# A minibinder on a CBS domain protein

The starting design is a 66-residue minibinder that lays two helices and a loop against a CBS domain containing protein from Bacillota. Nothing here has been assayed: the structures and all effects on binding are model predictions.

Target sequence: MQLKNIMTSDVSTIDTNSTVQDAAKIMNDLDVGIVPVCSGQKPVGVVTDRDIVLRNTAQGGDINTPIEQVMSDDPVYGTPDMSPQEAAQLMSEKQIRRLPIVENDNIVGIISLGDLSTESRTDMEAGKALSTISTPSRPEK

Starting design: EGLMEEMIELARNYPVPSEEAFYKFFLQLRRVYTSPNSQYFDEYYANMSDEELEEIYQEALEILNQ

This is the structural model for those sequences.
């Protein structure tokens, strides 16, 4: 199973010429804490709600500050061929709840911990339903 | 890092224009760690009472006022 089968492919991003205000508006409108920063489809970084507080607001910046001054230098990306288990481990290690998915230097999706949890629960529920039937002729899910 | 660690760091290194501004930073960081859709949502802080969260602020404020 691969992330490309469960990820959201319609990703809201901002351009490198965008400001803190632009990122904050997307975060508020979509109720998310991360926005990929792109040049076209090419990811150049990410900006998080924490970045804005710590790297802009606490440093005396205003909402017109260019996003390049605030965005993370060391973005964490997944790949569409990555397994849900690999993605969950990476997101746990980095303490993040959303992971942008990049293929061939293009942003192609985003996945949340909720997406990973729903897939795991769906597998568990399917297995439970087969067990409840009580006499499967072979184990298939 | 967590909400308490971030607030202490701000108190030690922040050129504070006012106590009101410092409290507004606390509210912003509180949202970062307690909002379910935040990149850094943390159930430890999300399950704290308002009083427990306010104690974090007061501890950082004591450091700021030293």
């Amino acid at each position: 199973m691969q992330l490309k089968n469960i990820m959201t492919s319609d990703v809201s991003t901002i351009d490198t010429n965008s400001t803190v205000q632009d990122a904050a508006k997307i975060m508020n409108d979509l109720d998310v804490g991360i926005v990929p920063v792109c040049s076209g489809q090419k990811p150049v970084g990410v900006v998080t709600d924490r970045d804005i507080v710590l790297r802009n607001t606490a440093q005396g910046g205003d909402i017109n500050t260019p996003i390049e001054q605030v965005m993370s230098d060391d973005p964490v990306y997944g790949t569409p061929d990555m397994s849900p288990q690999e993605a969950a481990q990476l997101m746990s290690e980095k303490q993040i709840r959303r992971l942008p998915i990049v293929e061939n230097d293009n942003i192609v999706g985003i996945i949340s911990l909720g997406d990973l949890s729903t897939e795991s629960r769906t597998d568990m529920e399917a297995g439970k339903a087969l067990s409840t039937i009580s006499t499967p002729s072979r184990p298939e899910k | 890092e967590g909400l308490m660690e971030e607030m202490i760091e701000l108190a030690r290194n922040y050129p504070v224009p006012s106590e009101e501004a410092f409290y507004k930073f606390f509210l912003q960081l509180r949202r970062v760690y307690t909002s379910p859709n935040s990149q850094y949502f943390d159930e430890y802080y999300a399950n704290m009472s308002d009083e427990e969260l306010e104690e974090i602020y007061q501890e950082a404020l004591e450091i700021l006022n030293q």

The binder's helices rest on the target helix running through D49, R50, V53, L54, T57 and A58. The binder loop from N37 to F41 reaches toward target D31 to I34 and I96 to R98. Each variant is built on the best design so far and compared with it, and only improvements carry forward.

## The loop and the second helix

The first variant combines Q39->Y and F41->Y. Binder Q39 sits against target G33, I34, T48 and I96 and hydrogen-bonds to the backbone of R97 and R98, while F41 leans on target R97. Introduced into the starting design, the pair produces a predicted loss in binding. No reliable pose emerges. A ring may fit poorly in the glutamine's place, but either substitution could be responsible.

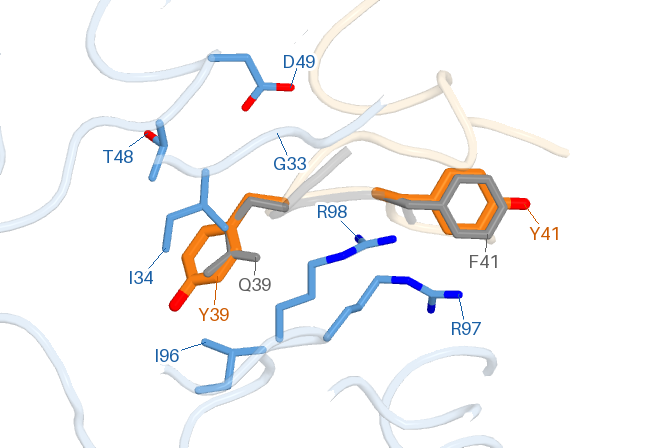
Q39->Y and F41->Y near target I34, I96 and R97, with old side chains gray, new ones orange and target residues blue. In every panel, a dashed line is a polar contact in that particular model; the text goes by what most predictions agree on, which may be fewer bonds.

S38->K replaces a serine that hydrogen-bonds to target D49. With it applied, modelled binding is greatly reduced. The binder cannot be placed with confidence. Lysine could in principle pair with aspartate, so its length may be the problem.

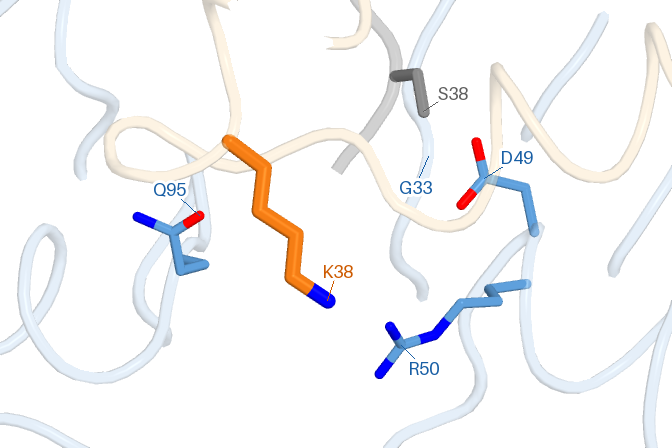
S38->K laid onto the earlier pose, near target G33, D49 and R50.

R31->L changes a second-helix residue with no lasting target contact. After this substitution, the binder is expected to bind about as before. L31 also stays off the target, which probably explains the indifference. Elsewhere, binder L10 takes over from E6 against target L54. R31 stays.

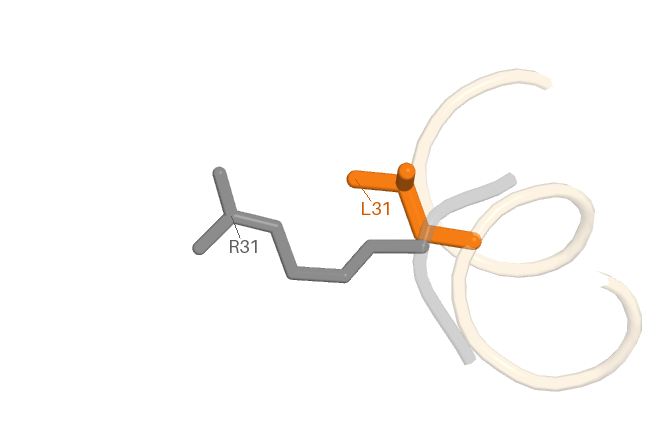
R31->L, with no target residue close enough to draw.

Y14->Q and S38->V alter the contact with target A58 and the hydrogen bond to target D49, respectively. Predicted binding after the pair is much weaker, and the pose is uncertain. Valine lacks serine's hydroxyl and glutamine lacks tyrosine's ring, so both could contribute.

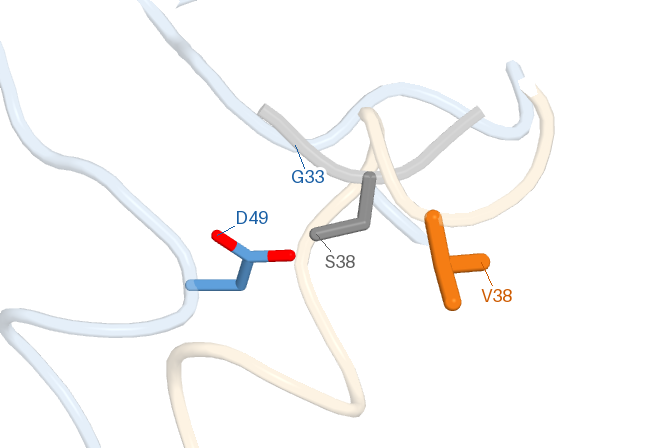
S38->V laid onto the earlier pose, beside target G33 and D49.

F25->H and Y40->W exchange two rings. F25 covers target T57 and A58, and Y40 lies against target T48, R50 and I96. Together they produce a large computed loss in binding, with no dependable pose. Histidine may be too polar for its patch, or tryptophan too bulky for its own.

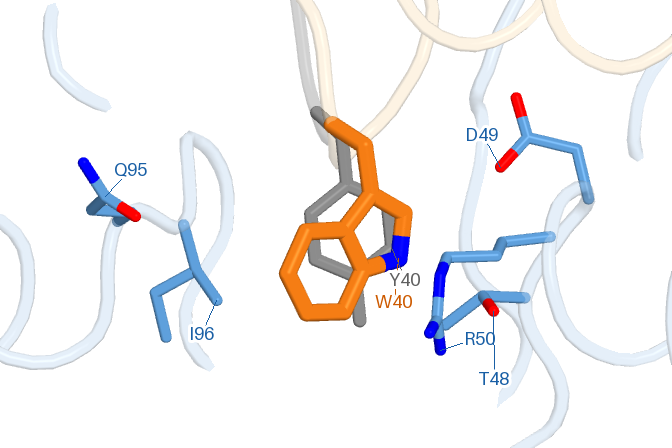
Y40->W among target T48, R50 and I96.

F25->M and Q39->L change the ring over target T57 and A58 and the glutamine that bonds to the target backbone. With both applied, binding is predicted to fall sharply. The model settles on no clear arrangement. Leucine's side chain cannot form hydrogen bonds, a plausible cost, though the methionine's share is unknown.

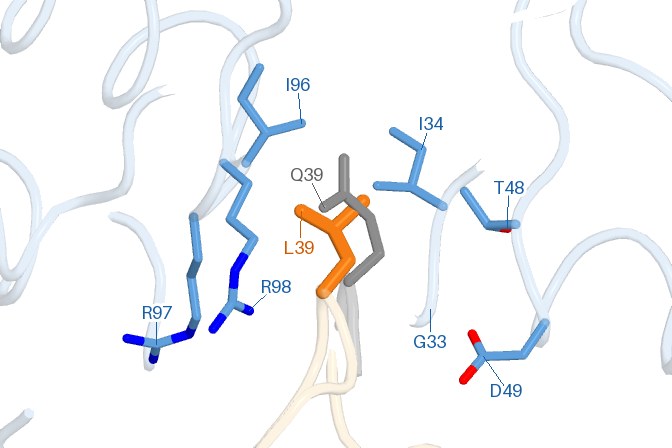
Q39->L near target I34, T48, R97 and R98.

## Around target R50 and D49

E6->D shortens a first-helix side chain that touches target L54. After this substitution, the binder is predicted to bind tighter. D6 still meets L54 and now lies against target R50, forming a salt bridge, while binder L10 also reaches L54. The shorter acid seems to present its charge well to the arginine. D6 carries forward.

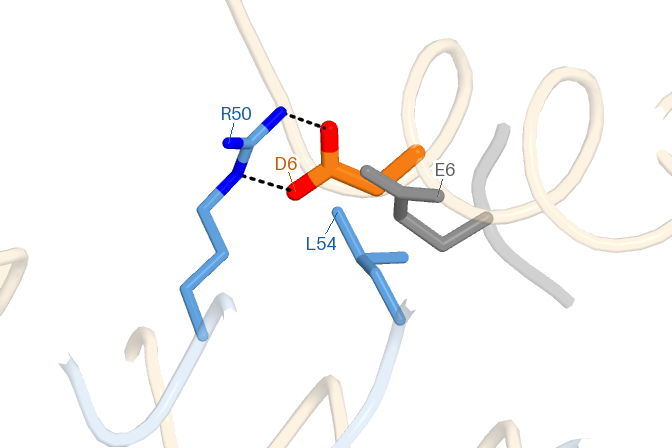
E6->D beside target R50 and L54.

E1->M and N37->H come next. E1 only grazes target R50, while N37 touches and hydrogen-bonds to target D31 and shares a backbone hydrogen bond with target G33. Computed binding after the pair is stronger, and both are kept. M1 now rests on R50, and H37 retains the old contacts except the hydrogen bond to D31. Methionine along the arginine's hydrocarbon stem may help, but neither substitution is tested alone.

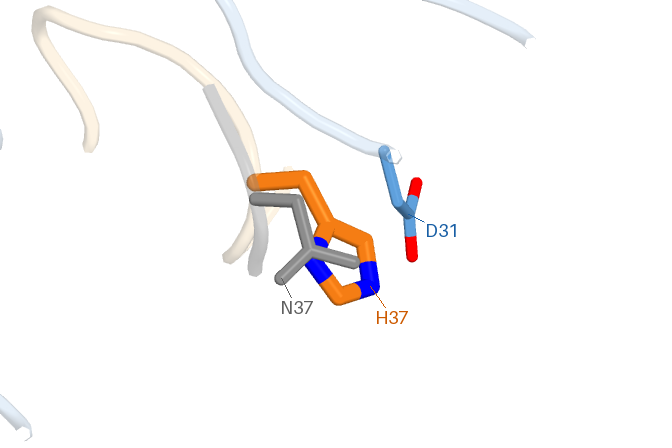
N37->H next to target D31.

F25->V and S38->G shrink the residue over target T57 and A58 and remove the hydroxyl that bonds to target D49. Introduced into the best design so far, they produce a large predicted gain in binding, and both carry forward. V25 keeps the ring's partners, while G38 merely brushes the target. Binder Q39 gains a backbone hydrogen bond to D49, and binder M1 and Q28 reach target Q95 and T57, respectively. D6 leaves target L54, and H37 loses its backbone bond to target G33. Less bulk at one or both sites may let the binder seat better.

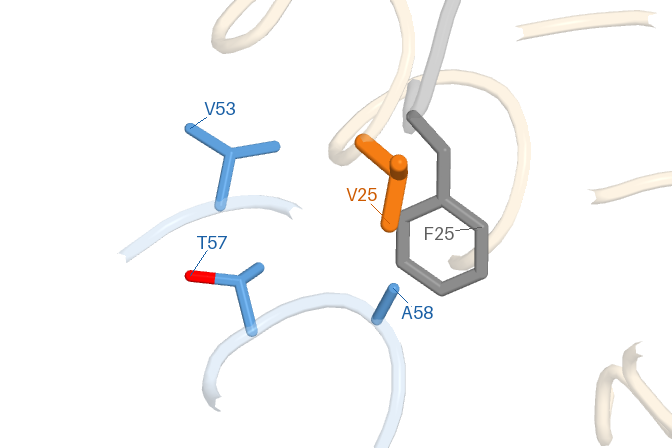
F25->V facing target V53, T57 and A58.

## The loop beside target R97

D42->P changes a loop residue that makes no consistent target contact. With it applied, modelled binding is reduced. P42 makes no steady contact either, but the pose shifts: M1 leaves target Q95, L10 reaches target A58, and D6 and H37 regain their links to target L54 and G33. Proline's restricted backbone may reshape the loop, showing how a residue can matter without touching the target.

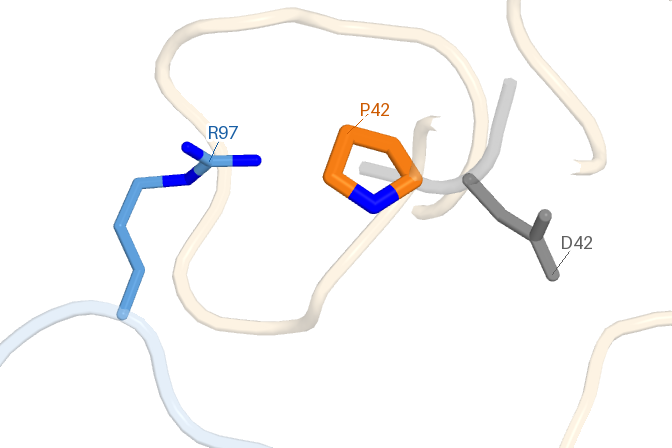
D42->P near target R97.

F41->Y, this time alone, adds a hydroxyl to a residue that lies on target R97 and makes a backbone hydrogen bond to it. Afterward, the binder is expected to bind much as before, so F41 stays. Y41 keeps the packing without the hydrogen bond, and D6 touches target L54 again. Either ring seems acceptable, which points to Q39->Y as the likelier cause of the first variant's loss.

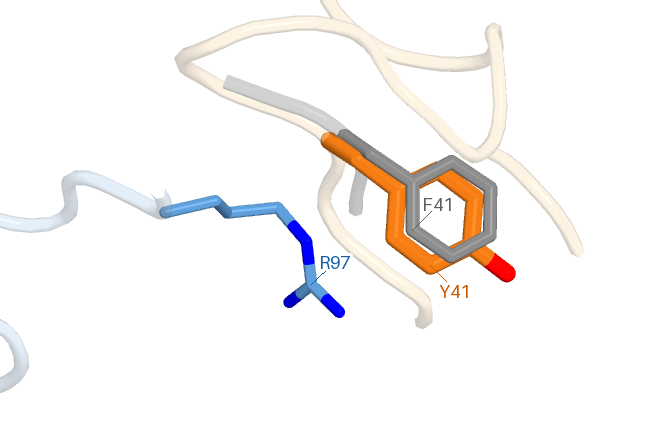
F41->Y against target R97.

H37->L and Y40->I replace the rings touching target D31 and target T48, R50, Q95 and I96, respectively. Predicted binding after these substitutions is far weaker, with no trustworthy pose. Isoleucine may cover too little of the tyrosine's broad site, and leucine may be a poor neighbor for aspartate.

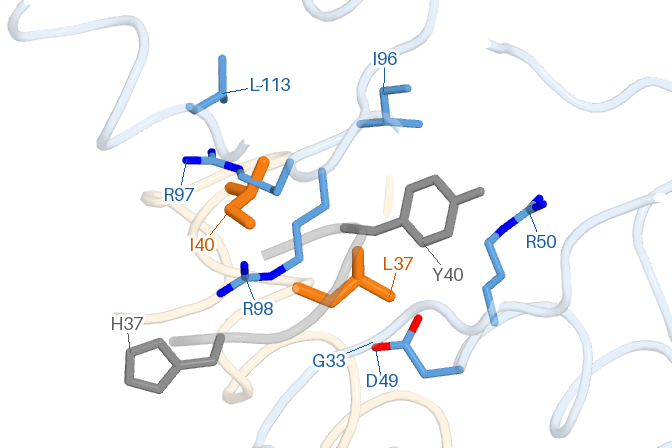
H37->L and Y40->I laid onto the earlier pose, near target G33, R50, I96 and R97.

## The target helix and its neighboring pocket

V25->T and Y33->Q alter the contact with target T57 and A58 and a tyrosine that hydrogen-bonds to target R50. Introduced together, they produce a computed loss in binding. T25 keeps only A58, Q33 has no stable contact, and M1 leaves target Q95, although H37 gains a backbone hydrogen bond to target R98. Both the missing bond to R50 and the added polarity at position 25 could contribute.

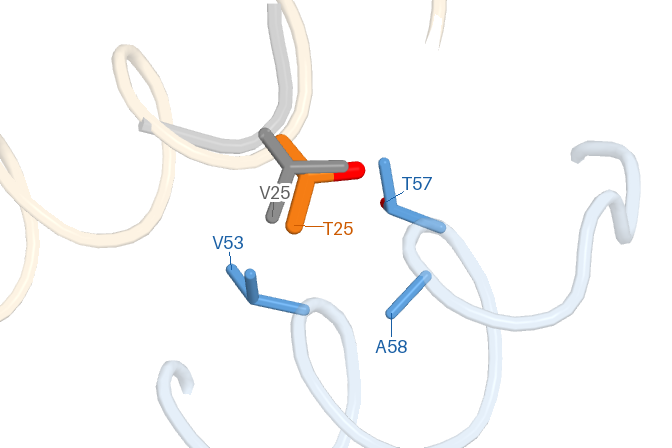
V25->T near target V53, T57 and A58.

D6->K reverses the charge of the residue paired with target R50. With it applied, binding is predicted to drop steeply, and no convincing pose remains. Trading a salt bridge for two neighboring positive charges is the likely reason.

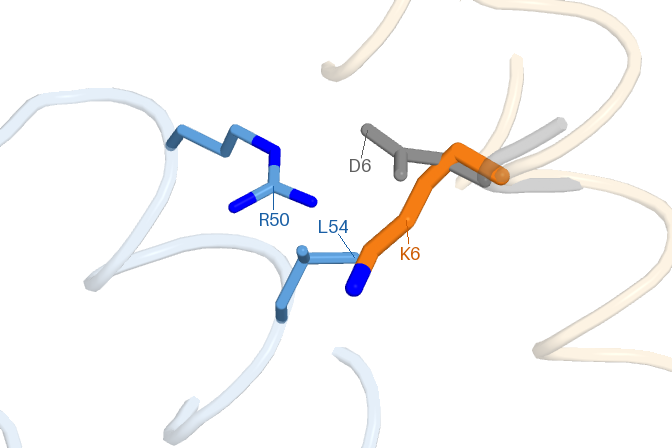
D6->K laid onto the earlier pose, beside target R50 and L54.

Y14->R and L29->F change the tyrosine on target A58 and the leucine on target V53 and L54. After the pair, the binder is expected to bind much more loosely. Its placement is unresolved, but this largely nonpolar patch may suit neither a new charge nor a larger ring.

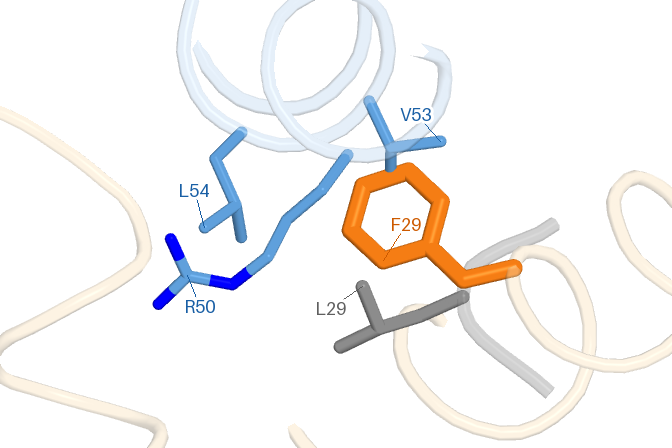
L29->F laid onto the earlier pose, near target R50, V53 and L54.

D6->E and Q39->F lengthen the acid paired with target R50 and replace the glutamine bonded to target D49, R97 and R98. Modelled binding after both is far weaker. E6 keeps the salt bridge. F39 touches the glutamine's packing partners but makes none of its hydrogen bonds, and M1 loses target R50 and Q95. The missing hydrogen bonds look like the main cost, though the earlier comparison at position 6 suggests glutamate contributes too.

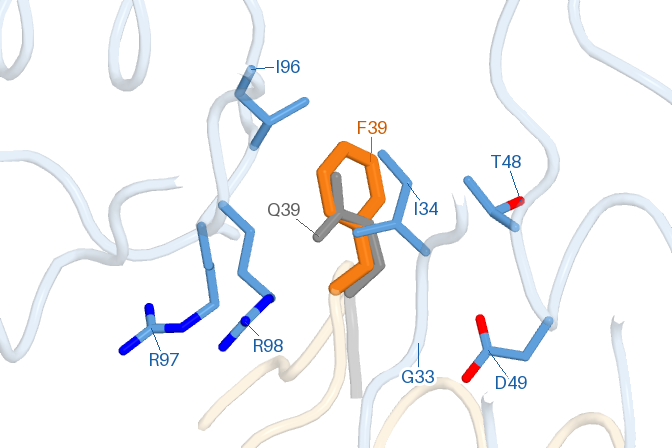
Q39->F among target I34, T48, D49, I96 and R98.

V25->I and G38->Q enlarge the valine on target T57 and A58 and the glycine that skims target G33, D49 and R97. Introduced into the best design so far, they produce a large predicted loss in binding. I25 retains only A58, and Q38 makes just glancing contacts. Binder Q28 loses its packing and hydrogen bond with T57, and M1 leaves target Q95. The extra bulk may keep the binder from seating closely.

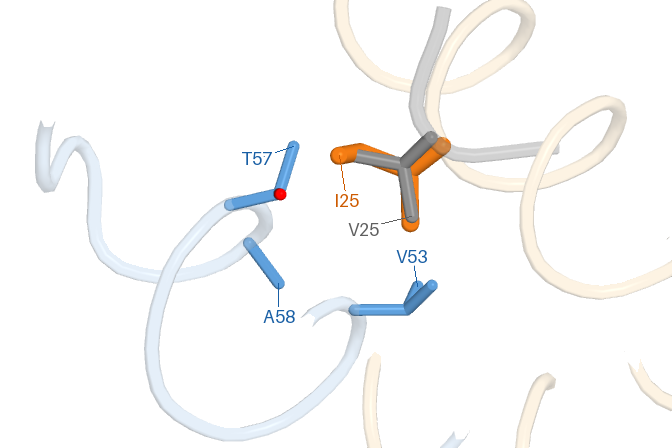
V25->I facing target V53, T57 and A58.

## What the target wants

The best design overall carries E1->M, E6->D, F25->V, N37->H and S38->G. It has a confidently modelled interface and is predicted to bind far better than the start.

Final design: MGLMEDMIELARNYPVPSEEAFYKVFLQLRRVYTSPHGQYFDEYYANMSDEELEEIYQEALEILNQ

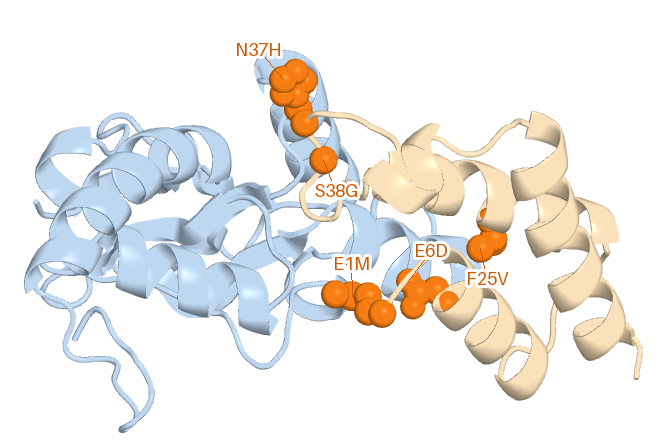
The final complex, with the target pale blue, the binder pale orange and side chains that differ from the start as orange spheres.

The predictions favor surrounding target R50 with a short acid at binder position 6, packing from M1, V32 and Y40, and a hydrogen bond from Y33. Along target V53 to A58, they favor modest nonpolar side chains such as L10, V25 and L29, supported by Y14 and Q28. In the binder loop, they favor a tiny residue at 38, a hydrogen-bonding glutamine at 39, tyrosine at 40, and either phenylalanine or tyrosine at 41.

The clearest things to avoid are lysine at 6 or 38 and proline at 42, each tested alone. Paired substitutions also argue, less directly, against hydrophobic or aromatic replacements for Q39 and against extra bulk at 25, 29 or 38.